Client: The target is a DUF4258 domain-containing protein from Thermococcaceae.

Target sequence: MLLTRHARERLIKRLAKRRSSERVYRALWDFLDRSKKLMINDEVVIFTDGRKSLVCVKLPCERLPLEEIRTRVRGISEPYECVFPDGKLGKTTVPSKFLEMIPDGIYCFYLNREKRSLYVGSESPLLAVTLRPAKRWERDS

Starting nanobody, numbered sequentially along the chain: QLQLVESGGGLVQAGGSMRLSCAASRNIEYFLMGWHRQAPGKQRELVAKIVYDYPYYADSVKGRFTISRDNTKNTVYLQMNSLKVEDTAVYYCAALDLTDYETYWGQGTQVTVSS

Backbone model:
């Protein structure tokens, strides 16, 4: 799951209480693990624990062989926020090194060079847009 | 409850550039904004979409088109470079409200690419 700046700040404020990426993503995983998933439409997915709801947008993936993904990330030398198939998250200046530890196959790939974000996974990436109080109908679903 | 008005379409030669604008009647911060197009006799297709600063492009336009947004002007743009005759279509602005999940469409603007 990728995070907007807005969603990250909401996660820090409401859940993690800490600004470090590890603490933010740990709080995110704990929230997702206790939440139910609501498929709103082809674009919008909501995760809710009945108290809070994380609003996510589905990002389309480019499905590529891992070898091609390695080529696309070659030469990255600045920090990227990365999501890998094993669920690992973090900043790295060498995403190609982490791709060496992944089994060969076809993965969903998303790269945003302006935001320095990389996603490699088995399913289409979700982008968390905001964390807000749960609406009544979300709680009762 | 959201009005979308496209502008900037017209006639352009192949290899040329054009910029489309979509003016929204209110703040678009919590909207998934997009551009779709429909050529005569074809189905409407996604061209690009953006939520915050996260863009997506159809394969046919990747590297040639750039979607952007300016929330202070309630406006979404589509910069189209290296235009091809097959880019000829009516271009529609679309908005998905991330709070109530309603979809809104503009009236469309014609883009014609001549050889």
């Amino acid at each position: 799951m990728l995070l907007t700046r807005h969603a990250r700040e909401r996660l820090i404020k409401r859940l993690a209480k800490r600004r470090s990426s590890e603490r933010v993503y740990r709080a995110l995983w704990d929230f997702l693990d206790r939440s139910k998933k609501l498929m709103i439409n082809d674009e919008v997915v909501i995760f809710t624990d009945g108290r809070k709801s994380l609003v996510c947008v589905k990002l389309p993936c480019e499905r590529l062989p891992l070898e091609e993904i390695r080529t696309r990330v070659r030469g990255i030398s600045e920090p990227y926020e990365c999501v890998f198939p094993d669920g690992k998250l973090g900043k790295t200046t060498v995403p190609s090194k982490f791709l060496e530890m992944i089994p060969d196959g076809i993965y969903c790939f998303y790269l945003n060079r302006e935001k320095r974000s990389l996603y490699v996974g088995s399913e289409s990436p979700l982008l968390a847009v905001t964390l807000r109080p749960a609406k009544r109908w979300e709680r009762d679903s | 409850q959201l009005q979308l008005v496209e502008s900037g379409g017209g006639l352009v030669q192949a290899g040329g550039s054009m910029r489309l604008s979509c003016a929204a009647s209110r703040n678009i911060e919590y909207f998934l904004m997009g551009w779709h197009r429909q050529a005569p006799g074809k189905q409407r297709e996604l061209v690009a979409k953006i939520v915050y600063d996260y863009p997506y492009y159809a394969d046919s336009v990747k590297g040639r088109f750039t979607i952007s947004r300016d929330n202070t002007k309630n406006t979404v743009y589509l910069q189209m470079n290296s235009l091809k005759v097959e880019d000829t279509a009516v271009y529609y602005c679309a908005a998905l409200d991330l709070t109530d999940y309603e979809t809104y469409w503009g009236q469309g603007t014609q883009v014609t690419v001549s050889s």

Consultant: Every structure and change in binding discussed here is computed, not measured.

Client: What happens to binding if we mutate the binder's tyrosine 52 to asparagine, tyrosine 54 to valine, leucine 96 to isoleucine and leucine 98 to glutamate?

Consultant: It is predicted to weaken. In the starting binder, Tyr52 lies against target Thr4, His6 and Val129, and Tyr54 hydrogen-bonds to the target's Leu3 backbone. The mutant cannot be placed reliably, but Glu98 may bring an unwelcome charge near several target valines.

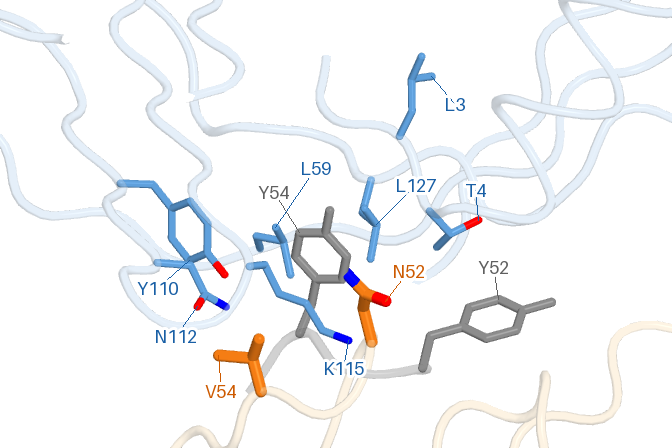
Tyrosine 54 to valine and tyrosine 52 to asparagine near target Leu3, Thr4 and Leu127, with old side chains gray, new ones orange and target residues blue. Throughout, dashed lines are the polar contacts of just the one model drawn; a bond that most other predictions lack is treated as absent in the text.

Client: Claim: tyrosine 52 to methionine with leucine 98 to serine beats the incumbent, our starting design. Agree or disagree?

Consultant: Disagree; predicted binding is worse. Its geometry is uncertain, though losing an aromatic ring and a leucine plausibly leaves less nonpolar surface to cover target Val129.

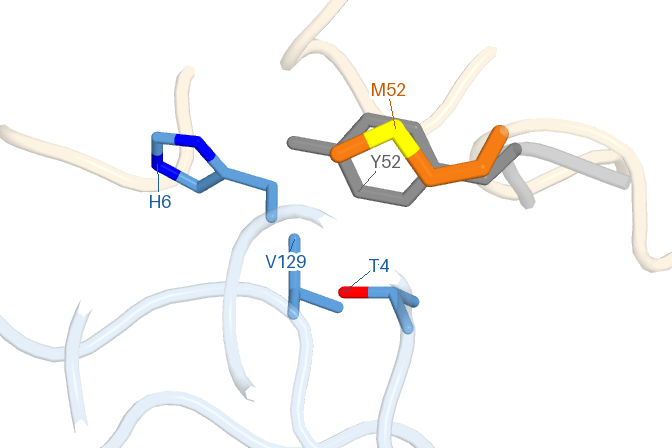
Tyrosine 52 to methionine beside target Thr4, His6 and Val129.

Client: Is the interaction likely to be reinforced by valine 51 to tyrosine, aspartate 53 to asparagine, tyrosine 54 to arginine and threonine 99 to tyrosine?

Consultant: No, it is predicted to be badly undermined. No dependable structure emerges. Neutralizing binder Asp53 forfeits its salt bridge to target Lys115, and tyrosine may crowd the spot where binder Val51 meets target Val57 and Val129.

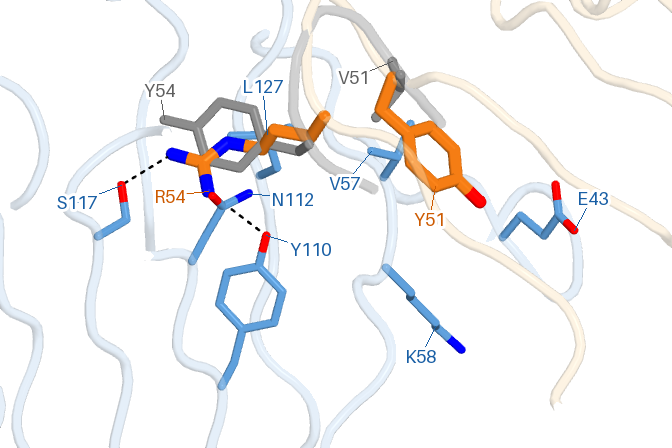
Tyrosine 54 to arginine and valine 51 to tyrosine, with target Val57, Tyr110 and Leu127.

Client: What if we go with lysine 49 to histidine and aspartate 53 to glutamine?

Consultant: Modelled binding gets weaker. Binder Lys49 and Asp53 pair with the oppositely charged target Glu43 and Lys115. The new contacts are unresolved, but largely neutral replacements would presumably sacrifice both salt bridges.

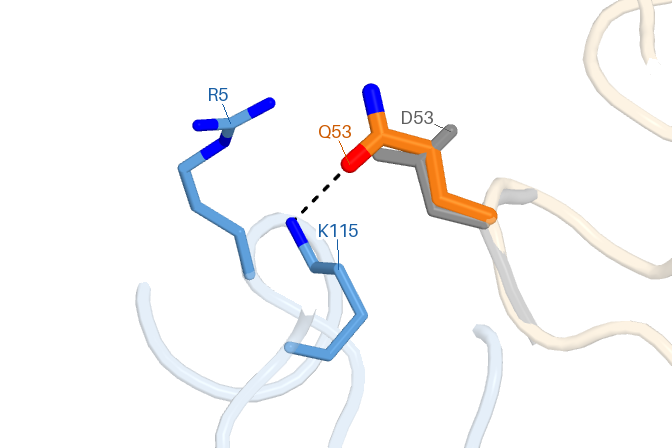
Aspartate 53 to glutamine near target Arg5 and Lys115.

Client: Claim: lysine 49 to leucine, valine 51 to tryptophan, tyrosine 54 to glutamine and threonine 99 to glutamine make a better binder. Agree?

Consultant: Disagree; it is expected to bind worse. Leucine cannot keep the salt bridge to target Glu43, and tryptophan may be too bulky beside target Val57. Without a trustworthy pose, that remains inference.

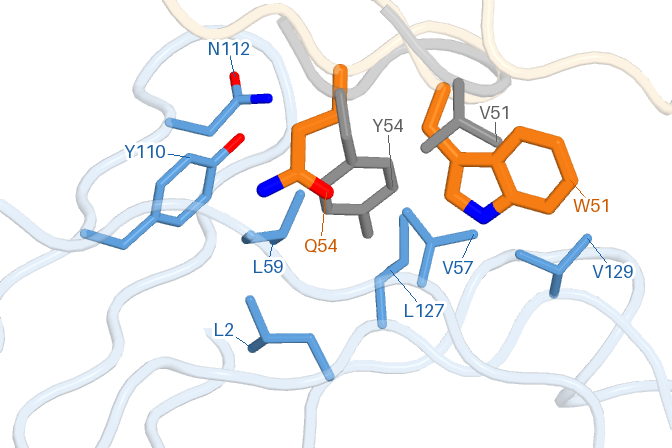
Tyrosine 54 to glutamine and valine 51 to tryptophan, overlaid on the incumbent's pose near target Val57, Leu127 and Val129.

Client: Are tyrosine 52 to glutamine and tyrosine 54 to valine likely to reinforce the interaction?

Consultant: No, the prediction leaves it about as is. Binder Gln52 keeps the tyrosine's neighbors and adds hydrogen bonds to target Thr4 and the Val129 backbone. Binder Val54 retains only target Leu127, while binder Asp53 gains a salt bridge to target Arg5. Gains and losses seem to cancel, and the starting design stays.

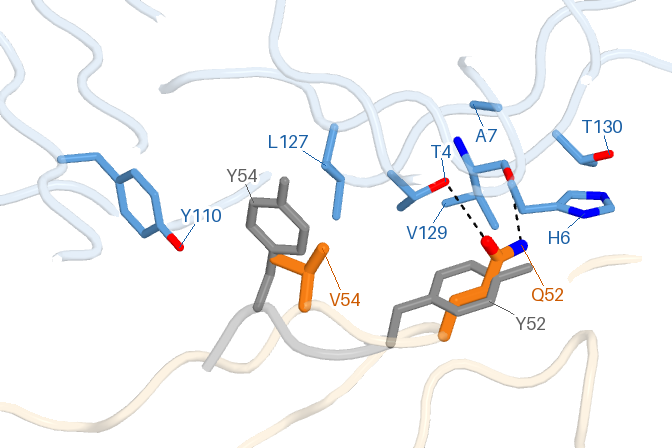
Tyrosine 54 to valine and tyrosine 52 to glutamine, with target Thr4, Leu127 and Val129.

Client: What happens with tyrosine 52 to asparagine, aspartate 53 to serine, tyrosine 56 to lysine and tyrosine 101 to methionine?

Consultant: Predicted binding drops. Tyr101, in the binder's CDR3 loop, nestles among target Ile40, Val44, Ile46 and Trp137 and hydrogen-bonds to Arg132. Methionine has neither its ring nor its hydroxyl, but with four mutations and no reliable structure, the blame cannot be assigned.

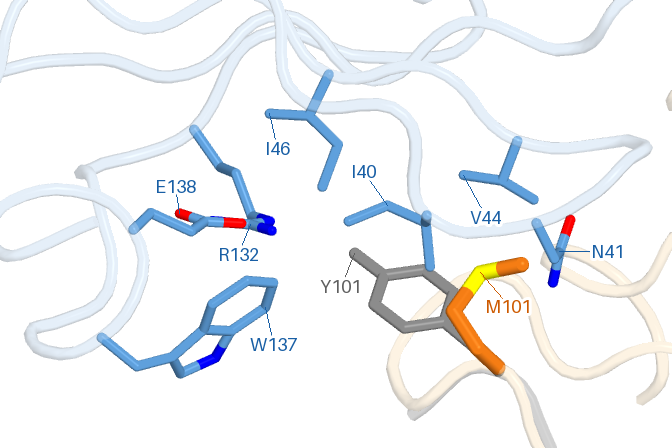
Tyrosine 101 to methionine, overlaid on the incumbent's pose among target Ile40, Val44 and Arg132.

Client: Claim: lysine 49 to proline with tyrosine 101 to threonine outdoes the incumbent. Agree or disagree?

Consultant: Disagree; computed binding is worse. The pose is unsettled, but threonine is probably too short to fill the tyrosine's hydrophobic site. Proline removes the charge facing target Glu43 and may distort the binder's strand.

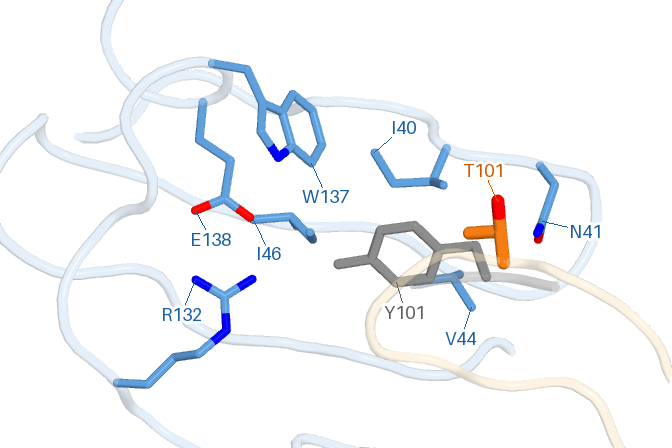
Tyrosine 101 to threonine, overlaid on the incumbent's pose near target Ile40, Ile46 and Trp137.

Client: Is the interaction likely to be reinforced by tyrosine 30 to leucine, tyrosine 52 to glutamate, tyrosine 54 to valine and threonine 99 to asparagine?

Consultant: Yes, the predicted gain is large, and all four carry forward. Binder Leu30 rests against target His6, which the tyrosine only grazed. Binder Glu52 hydrogen-bonds to the backbone of target Arg5 and His6, at the start of a helix, where exposed amides suit a carboxylate. Binder Val54 keeps target Leu127, and binder Asn99 bonds to target Lys135. This design alone cannot say which matters most.

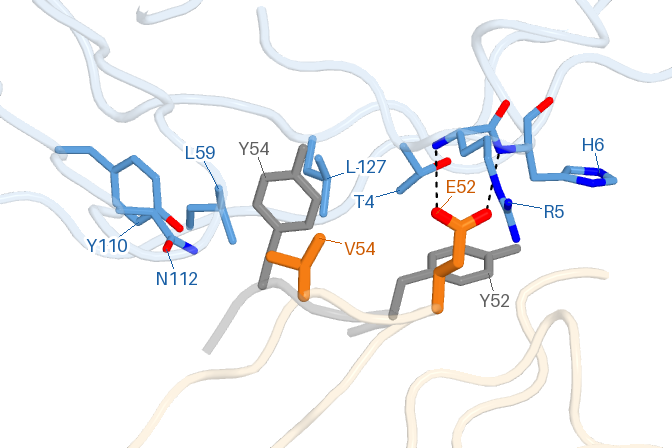
Tyrosine 54 to valine and tyrosine 52 to glutamate, with target Arg5, His6 and Leu127.

Client: From this incumbent, what happens with glutamate 52 to aspartate, leucine 98 to isoleucine, asparagine 99 to histidine and tyrosine 101 to serine?

Consultant: Binding is predicted to get much weaker. No credible placement results, but serine would likely vacate the hydrophobic patch around target Ile40, and the shorter aspartate may not reach the target's Arg5 backbone.

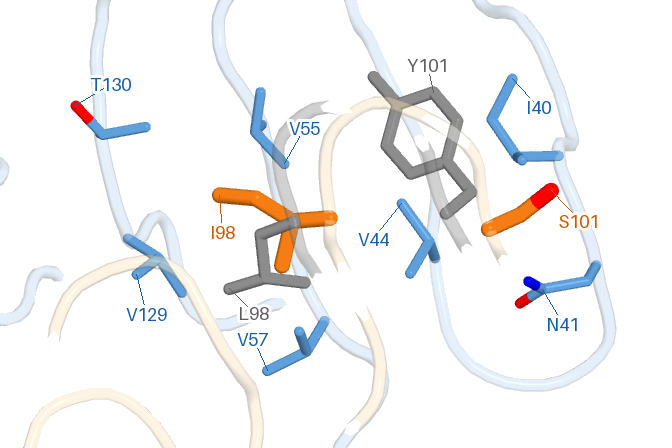
Tyrosine 101 to serine and leucine 98 to isoleucine, overlaid on the incumbent's pose near target Ile40, Val57 and Val129.

Client: Claim: glutamate 52 to glutamine with asparagine 99 to threonine binds better. Agree?

Consultant: Disagree; it is predicted to be about equal, so the incumbent stays. Binder Gln52 loses the helix backbone bonds at little apparent cost, and binder Thr99 holds target Lys135 through its backbone. This design differs from the earlier Gln52 and Val54 design only by Leu30. That one merely matched the start, which points to binder Leu30 as a main source of the gain.

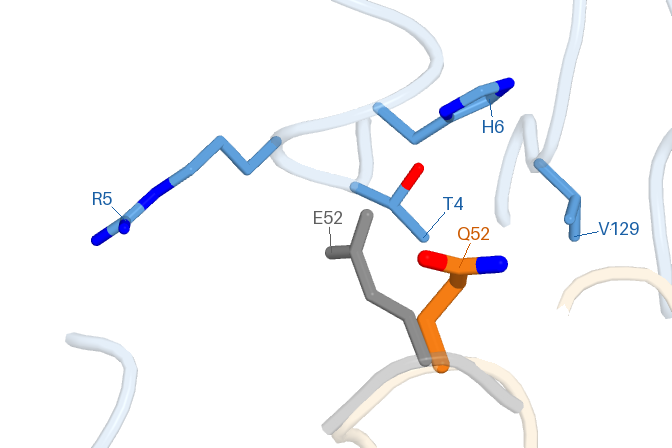
Glutamate 52 to glutamine beside target Thr4, Arg5 and His6.

Client: Are phenylalanine 31 to valine and proline 55 to threonine likely to reinforce the interaction?

Consultant: Yes, it is predicted to strengthen, and both join the incumbent. Binder Thr55 makes a backbone hydrogen bond to target Tyr110, perhaps because replacing proline frees an amide and relaxes the loop. Binder Glu52 gains a bond to target Thr4, although bonds to target Lys135 and Glu138 disappear. Neither residue at binder position 31 touches the target steadily, but an indirect contribution is possible.

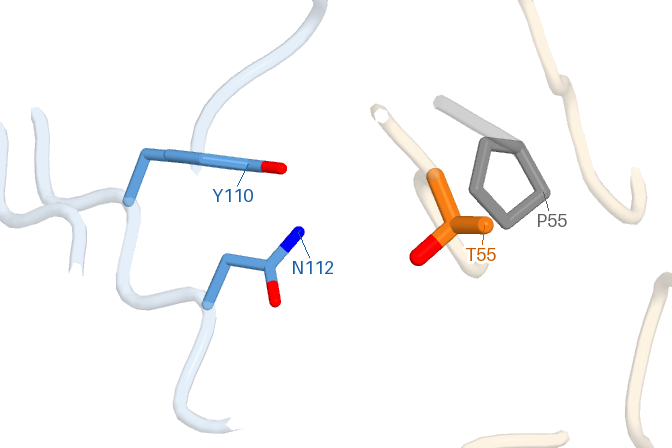
Proline 55 to threonine near target Tyr110 and Asn112.

Client: What happens if we go with aspartate 53 to asparagine and asparagine 99 to isoleucine?

Consultant: Modelled binding weakens. Binder Asn53 still touches target Lys115 but loses the salt bridge, along with the contacts to target Arg5. Binder position 99 only brushes target Lys135 either way, so the missing charge is the likelier cause.

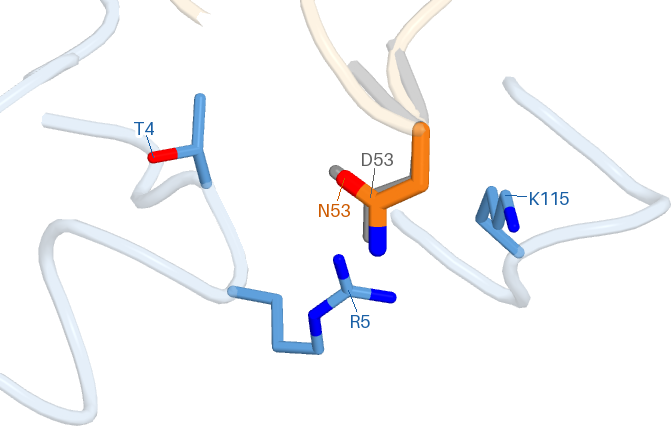
Aspartate 53 to asparagine with target Thr4, Arg5 and Lys115.

Client: Claim: glutamate 52 to tyrosine, aspartate 53 to leucine, tyrosine 56 to leucine and tyrosine 101 to isoleucine improve on the incumbent. Agree or disagree?

Consultant: Disagree; predicted binding is far worse. All four new side chains touch the target, yet the salt bridges to its Arg5 and Lys115 vanish, as do hydrogen bonds to its Thr4, Asn41 and Arg132. Greasy contact seems a poor substitute for these polar pairings.

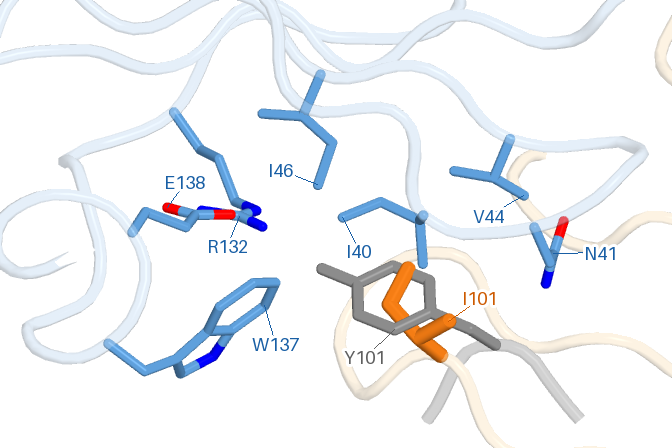
Tyrosine 101 to isoleucine among target Ile40, Asn41, Arg132 and Trp137.

Client: Would glutamate 52 to threonine, valine 54 to isoleucine, leucine 96 to histidine and leucine 98 to asparagine reinforce the interaction?

Consultant: No, it is expected to be severely undermined. Binder Leu96 leans on target Glu43 and Val44, and binder Leu98 covers target Val55, Val57 and Val129. Polar replacements probably suit those valines poorly, though the mutant's arrangement is unclear.

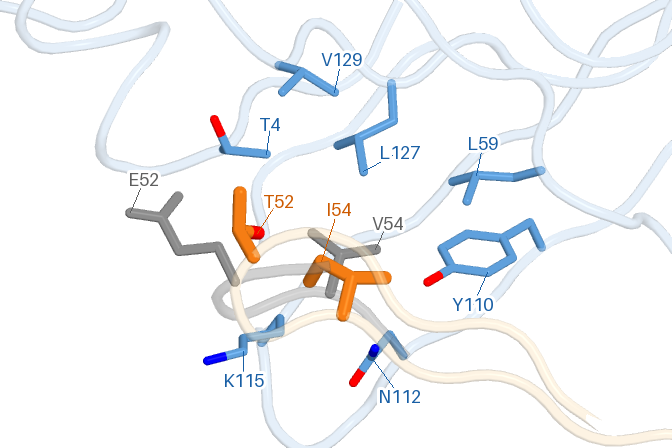
Valine 54 to isoleucine and glutamate 52 to threonine near target Thr4, Lys115 and Leu127.

Client: What happens with leucine 30 to tyrosine, valine 31 to phenylalanine, glutamate 52 to glutamine and threonine 55 to proline?

Consultant: Predicted binding falls sharply. Binder Pro55 loses the bond to target Tyr110, and binder Gln52 loses the salt bridge to target Arg5. Binder Tyr30 does hydrogen-bond to target His6, so a new bond alone is no guarantee of improvement.

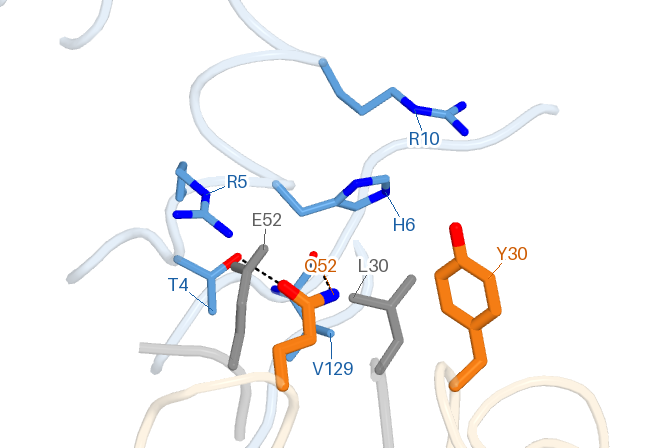
Glutamate 52 to glutamine and leucine 30 to tyrosine, with target Arg5, His6 and Val129.

Client: Claim: leucine 30 to serine, glutamate 52 to glutamine, aspartate 53 to tryptophan and threonine 55 to isoleucine give a better binder. Agree?

Consultant: Disagree; it is computed to bind far worse. There is no firm structure to inspect, but both acids facing target Arg5 and Lys115 are gone, and serine probably covers target His6 less well than leucine.

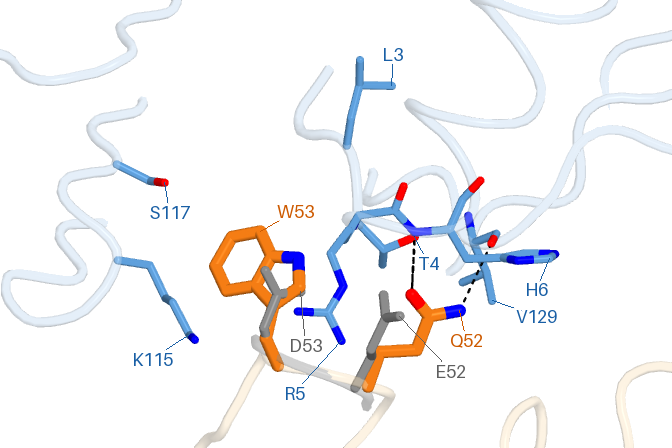
Aspartate 53 to tryptophan and glutamate 52 to glutamine near target Arg5, His6 and Lys115.

Client: Is the interaction likely to be reinforced by leucine 30 to glycine and valine 31 to phenylalanine?

Consultant: No, it is predicted to be undermined. Binder Gly30 loses the leucine's packing against target His6 and Val129, and binder Glu52 loses its bond to the target's Arg5 backbone. Binder position 31 still makes no steady contact, so the missing leucine is the more direct explanation.

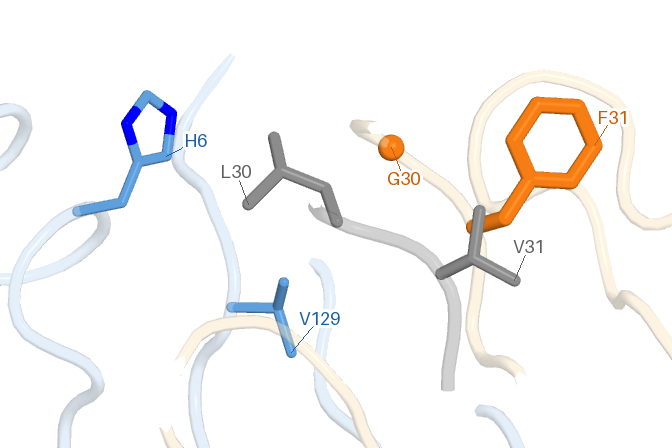
Leucine 30 to glycine and valine 31 to phenylalanine, with target His6 and Val129.

Client: Which design comes out best overall?

Consultant: The one combining tyrosine 30 to leucine, phenylalanine 31 to valine, tyrosine 52 to glutamate, tyrosine 54 to valine, proline 55 to threonine and threonine 99 to asparagine. It is predicted to bind far better than the start, with a confidently modelled interface.

Its sequence: QLQLVESGGGLVQAGGSMRLSCAASRNIELVLMGWHRQAPGKQRELVAKIVEDVTYYADSVKGRFTISRDNTKNTVYLQMNSLKVEDTAVYYCAALDLNDYETYWGQGTQVTVSS

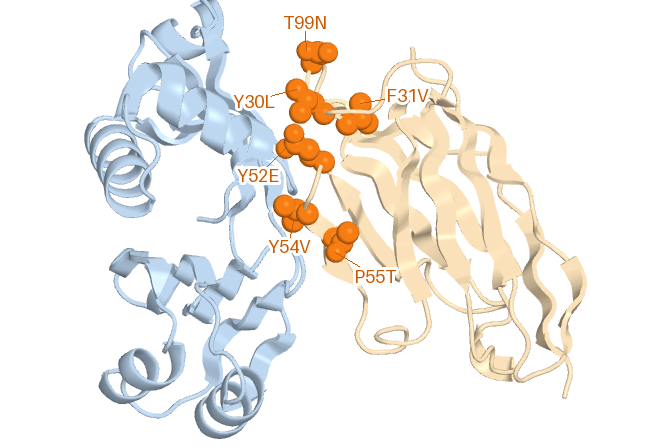
The whole final complex, target pale blue and binder pale orange, with side chains that differ from the start as orange spheres.

Client: So what does this target want from a binder?

Consultant: The predictions favor hydrophobic packing bordered by matched charges. For packing, they favor binder Leu30 against target His6 and Val129, leucines at binder positions 96 and 98 over the target's valines, and compact valines at binder positions 51 and 54. Binder Tyr101 offers a ring to target Ile40, Val44 and Ile46, plus a hydrogen bond to Arg132.

For polar contacts, they favor binder Asp53 facing target Lys115, binder Lys49 facing target Glu43, and binder Thr55 with its backbone bonded to target Tyr110. Binder Glu52 suits the helix start at target Arg5, although glutamine does about as well in one comparison.

The designs predicted to bind worse suggest avoiding neutral residues at binder positions 49 and 53, large rings at 51, polar groups at 98, and shrinking Leu30 or Tyr101. Those mutations all come in combinations, so each warning is an inference.